Side-chain changes in a minibinder against MarR

The minibinder considered here covers a mostly helical surface of MarR, a transcriptional regulator from Actinomycetes. Part of this surface is a strip of valine and leucine side chains, with an aromatic pair nearby. The rest mixes polar, charged and nonpolar residues from helices and adjoining loops. Two helices of the 91-residue binder lie across it. All structures and effects on binding described here are computed, not measured.

Target sequence: MRVTDVDPITRVRQSLQRQVVAAVLGNEKVARAHGLLVTDLQTLHLLVLREDVRTPSQISDATGMPTSTVTKLIDRLETAGYVRRRPDPADRRKTVLELVAESIAPLRVLYGRTDQEFDDLSRQFTDSELDTVARYLDAVSGFYQIDRLRP

Starting binder sequence: MSEAERGMRELFRFILRHMIRHKMGFLREIEREIREAKAAGDRERAGKLHDRAESYYYHVRYLKRRLGVPDSNPDVLELERMVERVRRAYR

Computed backbone of the complex, before any changes:
């Protein structure tokens, strides 16, 4: 049975599955293109999104990686120029990470380029169709507002 | 358990299984390459290969935790065994 022969509900569910898999694999390609391990990119995204995560122990807690792994990861990100180690102003024996905006900006452009391509694709649909899709995706998110993938 | 909850769990298992299967081939190659690098005395190459394997492992572990897949999942257990082989090759 071909995908186009299945009912619309099944087609949408299968399309969502493919999109999630593609997104996960796409992050690996981005990491490789920039000489990073996938966990390096994962952590960099975390640092951009969470201002409350800036120390090695906070990264270890948030990601589940052992401290030794986090230390090597921070070394790679610093060598690649994405972060700098800084003394904590409150305790100069502690280290906090500072993001290097100039080095992160090219990654933002890459994601922005993807957004542009997505927007161009979306223009093939009417506003009404896009509104319907948006309502459906919001409903699915609310319905599958799972325990937020709790630890 | 509702039908919707069952569907989400199936989706999460599908995603994780696909990721693990995708990485298993790479991990087997990494194990072999580590043994070759050590035999050639190339400690830097062996270390980089080990770091890549660890990255694959922790990326999958992170997603497993976020997706609520148990440690007893057969694909997770297979990954654990393969990663341990890589670690032993590196030591």
């Amino acid at each position: 049975m071909r995908v186009t022969d299945v009912d619309p509900i099944t087609r949408v569910r299968q399309s969502l599955q493919r999109q999630v898999v593609a997104a996960v694999l796409g992050n690996e390609k981005v990491a490789r293109a920039h000489g990073l391990l996938v966990t390096d990119l994962q952590t960099l995204h975390l640092l951009v999104l969470r201002e409350d995560v800036r120390t090695p122990s906070q990264i270890s807690d948030a990601t589940g990686m052992p401290t030794s792994t986090v230390t090597k990861l921070i070394d790679r990100l610093e060598t690649a120029g994405y972060v700098r180690r800084r003394p904590d102003p409150a305790d100069r024996r502690k280290t906090v990470l500072e993001l290097v905006a100039e080095s992160i900006a090219p990654l933002r452009v890459l994601y922005g380029r993807t957004d542009q391509e997505f927007d161009d694709l979306s223009r093939q649909f009417t506003d009404s169709e896009l509104d319907t899709v948006a309502r459906y995706l919001d409903a699915v998110s609310g319905f599958y507002q799972i325990d937020r993938l709790r630890p | 358990m509702s039908e919707a909850e069952r569907g989400m769990r199936e989706l999460f298992r599908f995603i994780l299984r696909h990721m693990i299967r995708h990485k298993m081939g790479f991990l087997r190659e990494i194990e072999r390459e580590i043994r070759e690098a050590k035999a050639a005395g190339d400690r830097e190459r062996a270390g980089k290969l080990h770091d890549r394997a660890e990255s694959y492992y922790y990326h999958v572990r992170y997603l497993k935790r976020r997706l609520g897949v148990p440690d007893s999942n057969p694909d997770v257990l297979e990954l654990e065994r393969m990663v341990e082989r890589v670690r032993r090759a590196y030591r």

At the start, binder helix 1 runs from target F143 and Y144 along target V20, V21, V24 and L25. Helix 2 covers target L37, V38 and T39 and the region around target M65. All mutations are in the binder, and target residues are always identified as such.

The first step combines M8V and Y62T, which render the binder less sticky toward the target in the prediction. On helix 1, V8 still rests against target Y144, as methionine did. On helix 2, Y62 lay against target Q42 and T63, whereas threonine offers a hydrogen bond to the backbone of target T63. That bond may be poor compensation for a broad ring, although the shorter side chain at position 8 could also contribute. The starting design is kept.

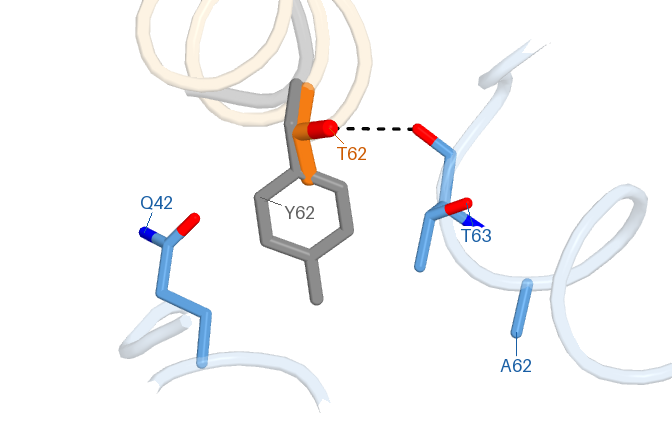
Y62T beside target Q42, A62 and T63, with the old side chain in gray, the new one in orange and target residues in blue. Only one of the repeated predictions is pictured each time, with dashes for its possible hydrogen bonds; only those that persist from model to model count as bonds in the text.

For F14E with G68L, the model reports improved binding. Neither original residue had a steady contact with the target. Now E14 on helix 1 grazes target Q17, L68 in a loop grazes target I146, and the unchanged L11 gains contact with target R13. These light contacts do not clearly explain the gain. Both mutations are carried forward.

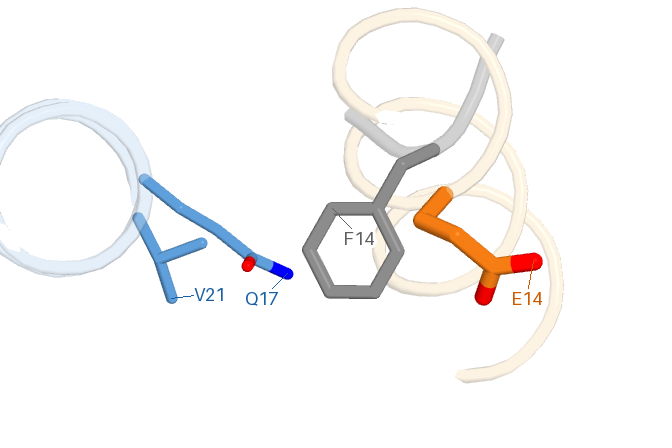
F14E near target Q17 and V21.

Compared with the best design so far, the variant carrying R9F and I15K is predicted to bind more weakly. Position 9 makes no lasting contact before or after. I15, however, sat against target Q17 and V20, and lysine only brushes target V21. The binder shifts, and R65 loses its hydrogen bond to the backbone of target A62. A charged group probably suits this valine-rich strip poorly, and the pair is dropped.

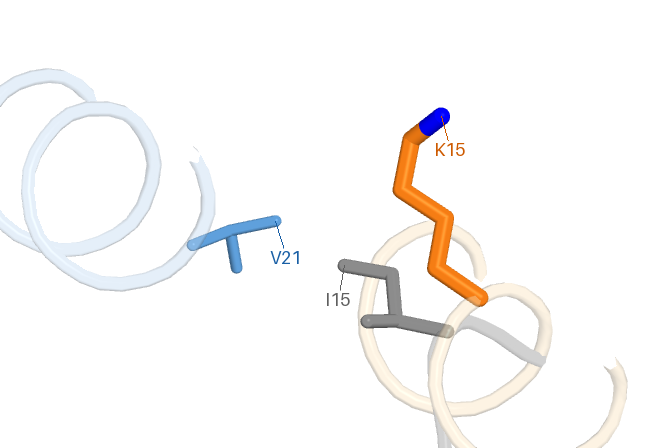
I15K near target V21, with the old binder superimposed on the new pose.

With M8E and I15V, the computed affinity declines. Position 8 stays against target F143, while position 15 moves from target Q17 and V20 to target V20 and V21. Glutamate brings a charge up to an aromatic ring, and valine supplies less nonpolar surface than isoleucine. Either could account for the loss, and neither is retained.

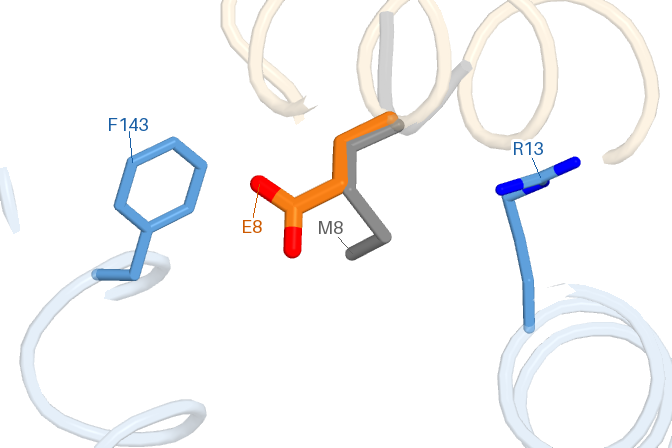
M8E with target R13 and F143.

The next step builds F12I and R66W into the best design so far, giving a weaker predicted binder. F12 on helix 1 touched both target F143 and Y144, but isoleucine reaches only the tyrosine. On helix 2, R66 skimmed target Y144, and tryptophan settles against both it and target V20. Elsewhere L68 gains target Y144, but M8 loses target F143 and R65 loses its backbone hydrogen bond. Added bulk in one place seems not to repay the losses in others, and the variant is set aside.

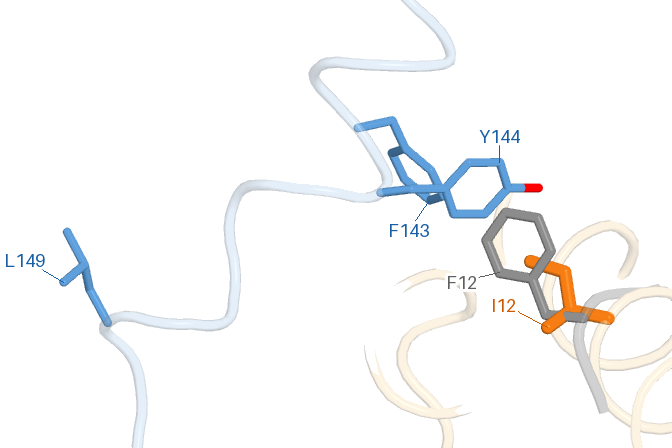
F12I with target F143, Y144 and L149.

R9Q and S55L together make the modelled binder far less sticky. No reliable bound arrangement emerges, so the new contacts are unknown. R9 had no steady partner, but S55 on helix 2 nestled against target L37 and T39, hydrogen bonding to the backbone of target V38 and T39 and to the threonine side chain. Leucine is plausibly too large for so close an approach. Neither mutation is kept.

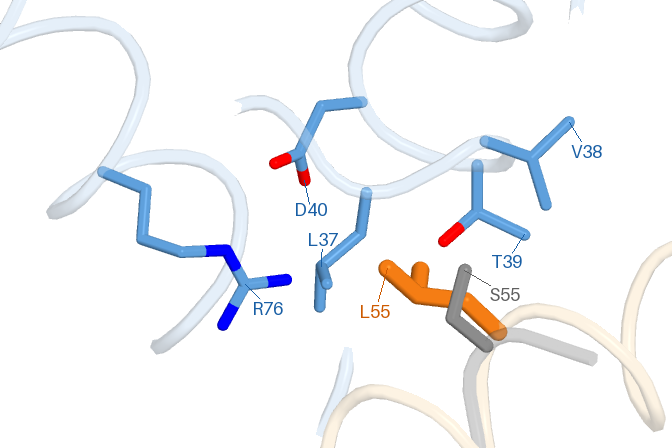
S55L, placed on the earlier design's pose, with target L37, V38, T39, D40 and R76.

The calculation for R9N with L67F shows essentially unaltered binding. Position 9 again has no stable contact. At the end of helix 2, position 67 exchanges target Y144 for target V20, and R65 loses its bond to target A62. One nonpolar contact appears to substitute for another, and the best design so far stands.

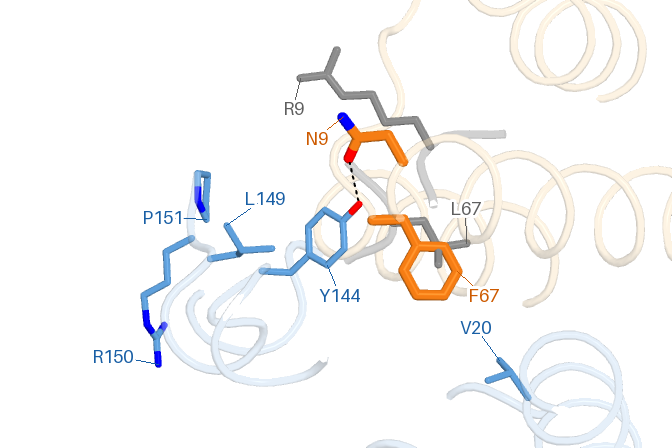
R9N and L67F with target V20, Y144, L149, R150 and P151.

Set against that design, the D51E and S55M variant is expected to bind far more weakly. It cannot be placed on the target with confidence and is discarded. D51 on helix 2 had formed salt bridges with target K72 and R76. Glutamate keeps the charge but lengthens the reach, while methionine puts another large side chain at position 55. Crowding there is the likelier cause, though this step cannot separate the two.

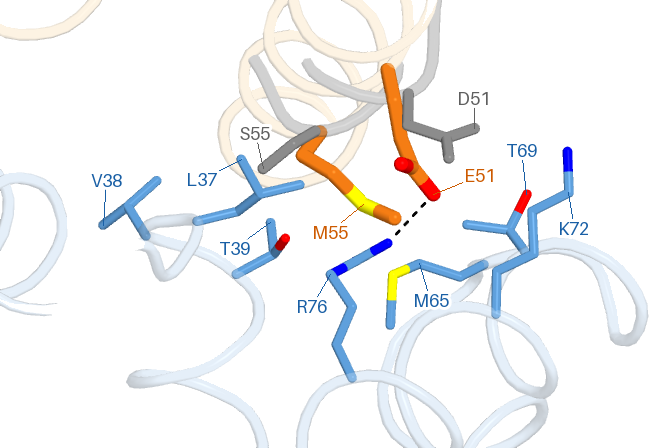
S55M and D51E with target L37, V38, T39, K72 and R76.

For L63R with L67I, predicted affinity falls sharply. The model again finds no dependable pose. Previously L63 on helix 2 lightly touched target V24, and L67 leaned on target Y144. Arginine may bring charge into a nonpolar region or disturb the binder's own packing, and the branching of isoleucine may fit less well. Both leucines stay.

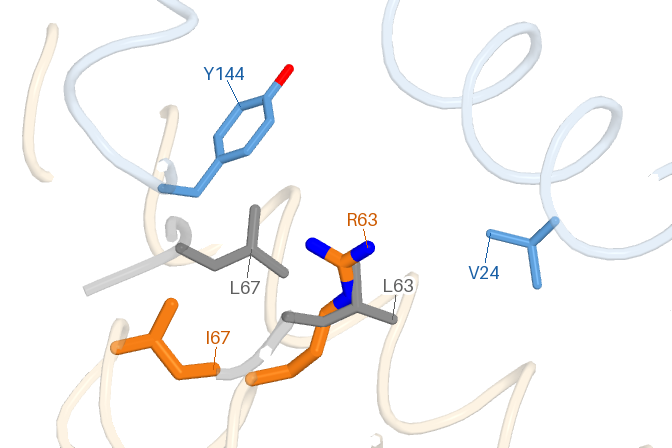
L63R and L67I with target V24 and Y144.

Introducing E5F and K23Y into the best design so far yields a stronger predicted binder. E5 lay against target F143 and L149, whereas F5 only grazes the former. Farther along helix 1, K23 gives up a salt bridge with target E28, and tyrosine rests against that glutamate instead. F26 joins it there, M8 gains target Y144, and I15 gains target V21. S55 loses its hydrogen bonds, so broader packing along helix 1 may outweigh the lost polar contacts. The mutations go forward together.

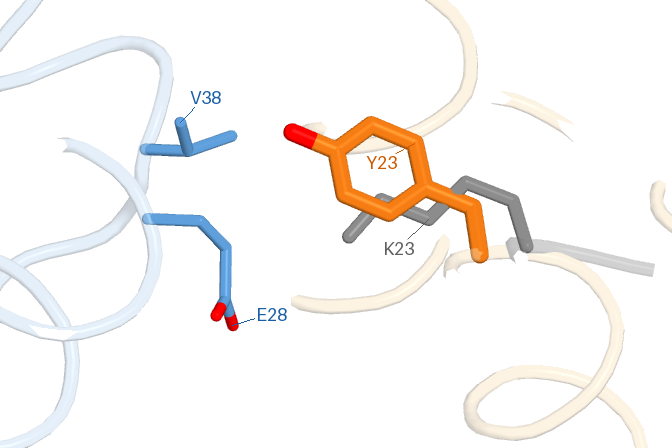
K23Y beside target E28 and V38.

H59E and L68G leave the binder about as sticky as before in the model. Glutamate at position 59 on helix 2 contacts target V38 as histidine did, and neither residue at position 68 now has a steady partner. R66 gains a salt bridge with target D147, without evident net benefit. The best design so far keeps H59 and L68.

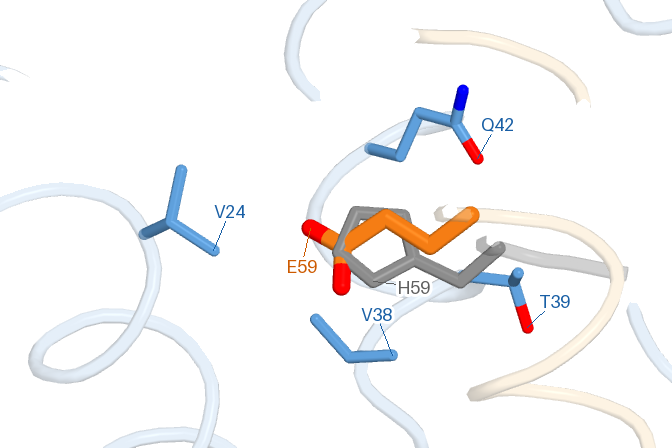
H59E with target V24, V38, T39 and Q42.

For H18E with M19I, the computed result is improved binding. Both lie on helix 1, where E18 keeps the histidine's contact with target V21, and I19 holds target V24 while giving up target L25. The contacts do not explain the gain, although the less flexible isoleucine may be easier to fix in place than methionine. Both mutations are adopted.

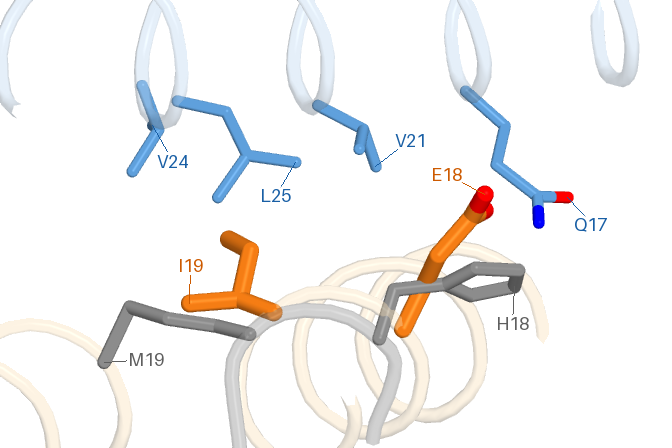
H18E and M19I with target Q17, V21, V24 and L25.

Relative to this design, the S55N and H59Q variant is predicted to bind far more weakly. N55 keeps target L37 and replaces packing against target T39 with hydrogen bonds to that residue and to the backbone of target V38 and T39. Q59 retains target V38 and adds a hydrogen bond to target Q42. Meanwhile R52 comes close to the similarly charged target R32. Repulsion or a strained fit at position 55 may outweigh the added bonds, and the pair is rejected.

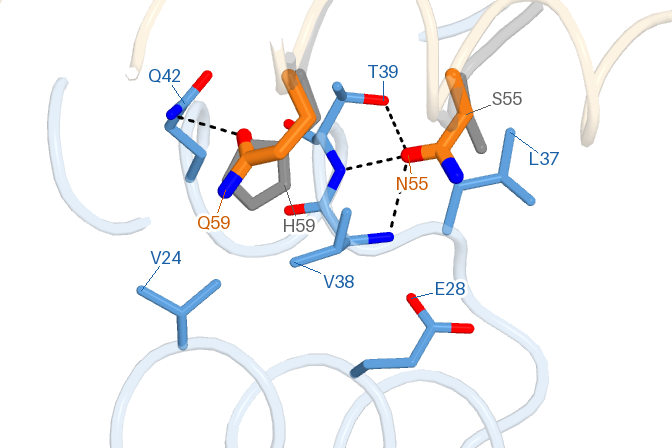
S55N and H59Q with target L37, V38, T39 and Q42.

With E18W and Y56N, modelled affinity declines. E18 sat against target V21, but tryptophan only skims it and target Q17. Y56 on helix 2 covered target E28 and V38 and hydrogen bonded to the glutamate, while asparagine scarcely reaches either. S55 regains backbone hydrogen bonds, but M8 loses target Y144 and R52 nears target R32. Looser packing at both mutated sites is a reasonable explanation, and neither change is kept.

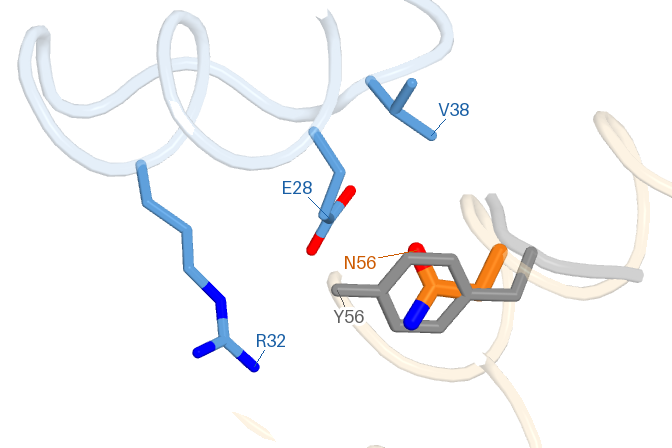
Y56N with target E28, R32 and V38.

Built from the best design so far, the I15K and R52P variant is much the weaker binder in the prediction. K15 keeps target Q17 but trades target V20 for V21, and P52 touches target L37 as arginine did. F5, M8 and F12 pick up contacts elsewhere. Lysine again places charge by the nonpolar strip, and proline, lacking a backbone amide hydrogen, probably destabilizes helix 2. The variant is dropped.

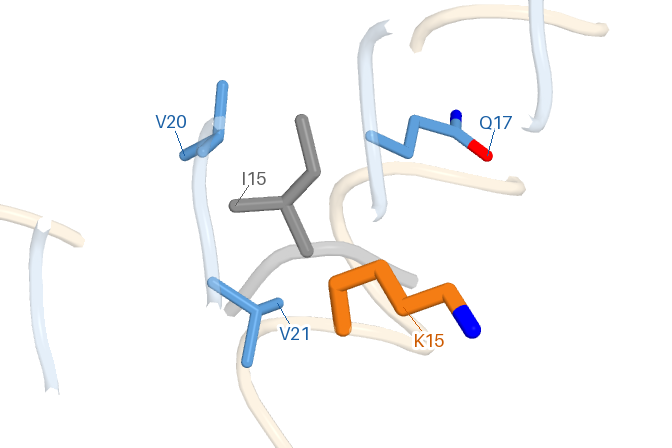
I15K with target Q17, V20 and V21.

The best design overall carries E5F, F14E, H18E, M19I, K23Y and G68L. Its interface is modelled with confidence, and it is predicted to bind far better than the start.

Final binder sequence: MSEAFRGMRELFREILREIIRHYMGFLREIEREIREAKAAGDRERAGKLHDRAESYYYHVRYLKRRLLVPDSNPDVLELERMVERVRRAYR

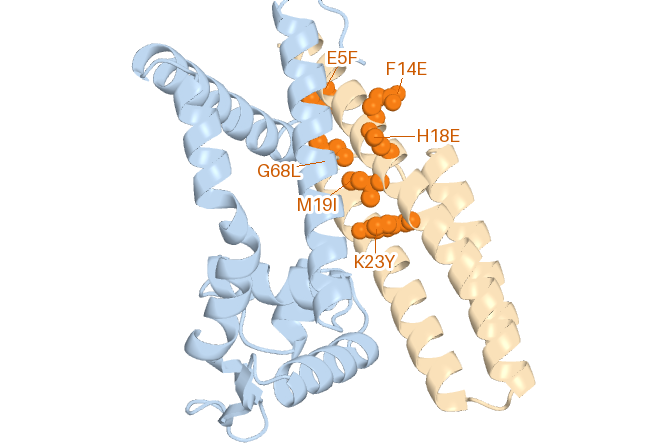
The final complex, with the target in pale blue, the binder in pale orange and side chains that differ from the start as orange spheres.

Because the mutations come in pairs, preferences at single positions remain inferences. On helix 1, the predictions favor sizeable nonpolar side chains, with M8 and F12 at target Y144 and isoleucines 15 and 19 at target V20 and V24. Glutamate is accommodated at positions 14 and 18. Around target E28, they favor the aromatic group of Y23, F26 and Y56.

On helix 2, the favored design has a small serine at position 55 against target L37 and T39, an aspartate at 51 facing target K72, Y58 over target M65 and P66, and Y62 against target Q42 and T63. The predictions argue against enlarging residue 55, shrinking the rings at 12, 56 or 62, placing charge at 8, 15 or 63, and putting proline in helix 2. On this surface they tend to favor close, well-fitted packing over additional hydrogen bonds.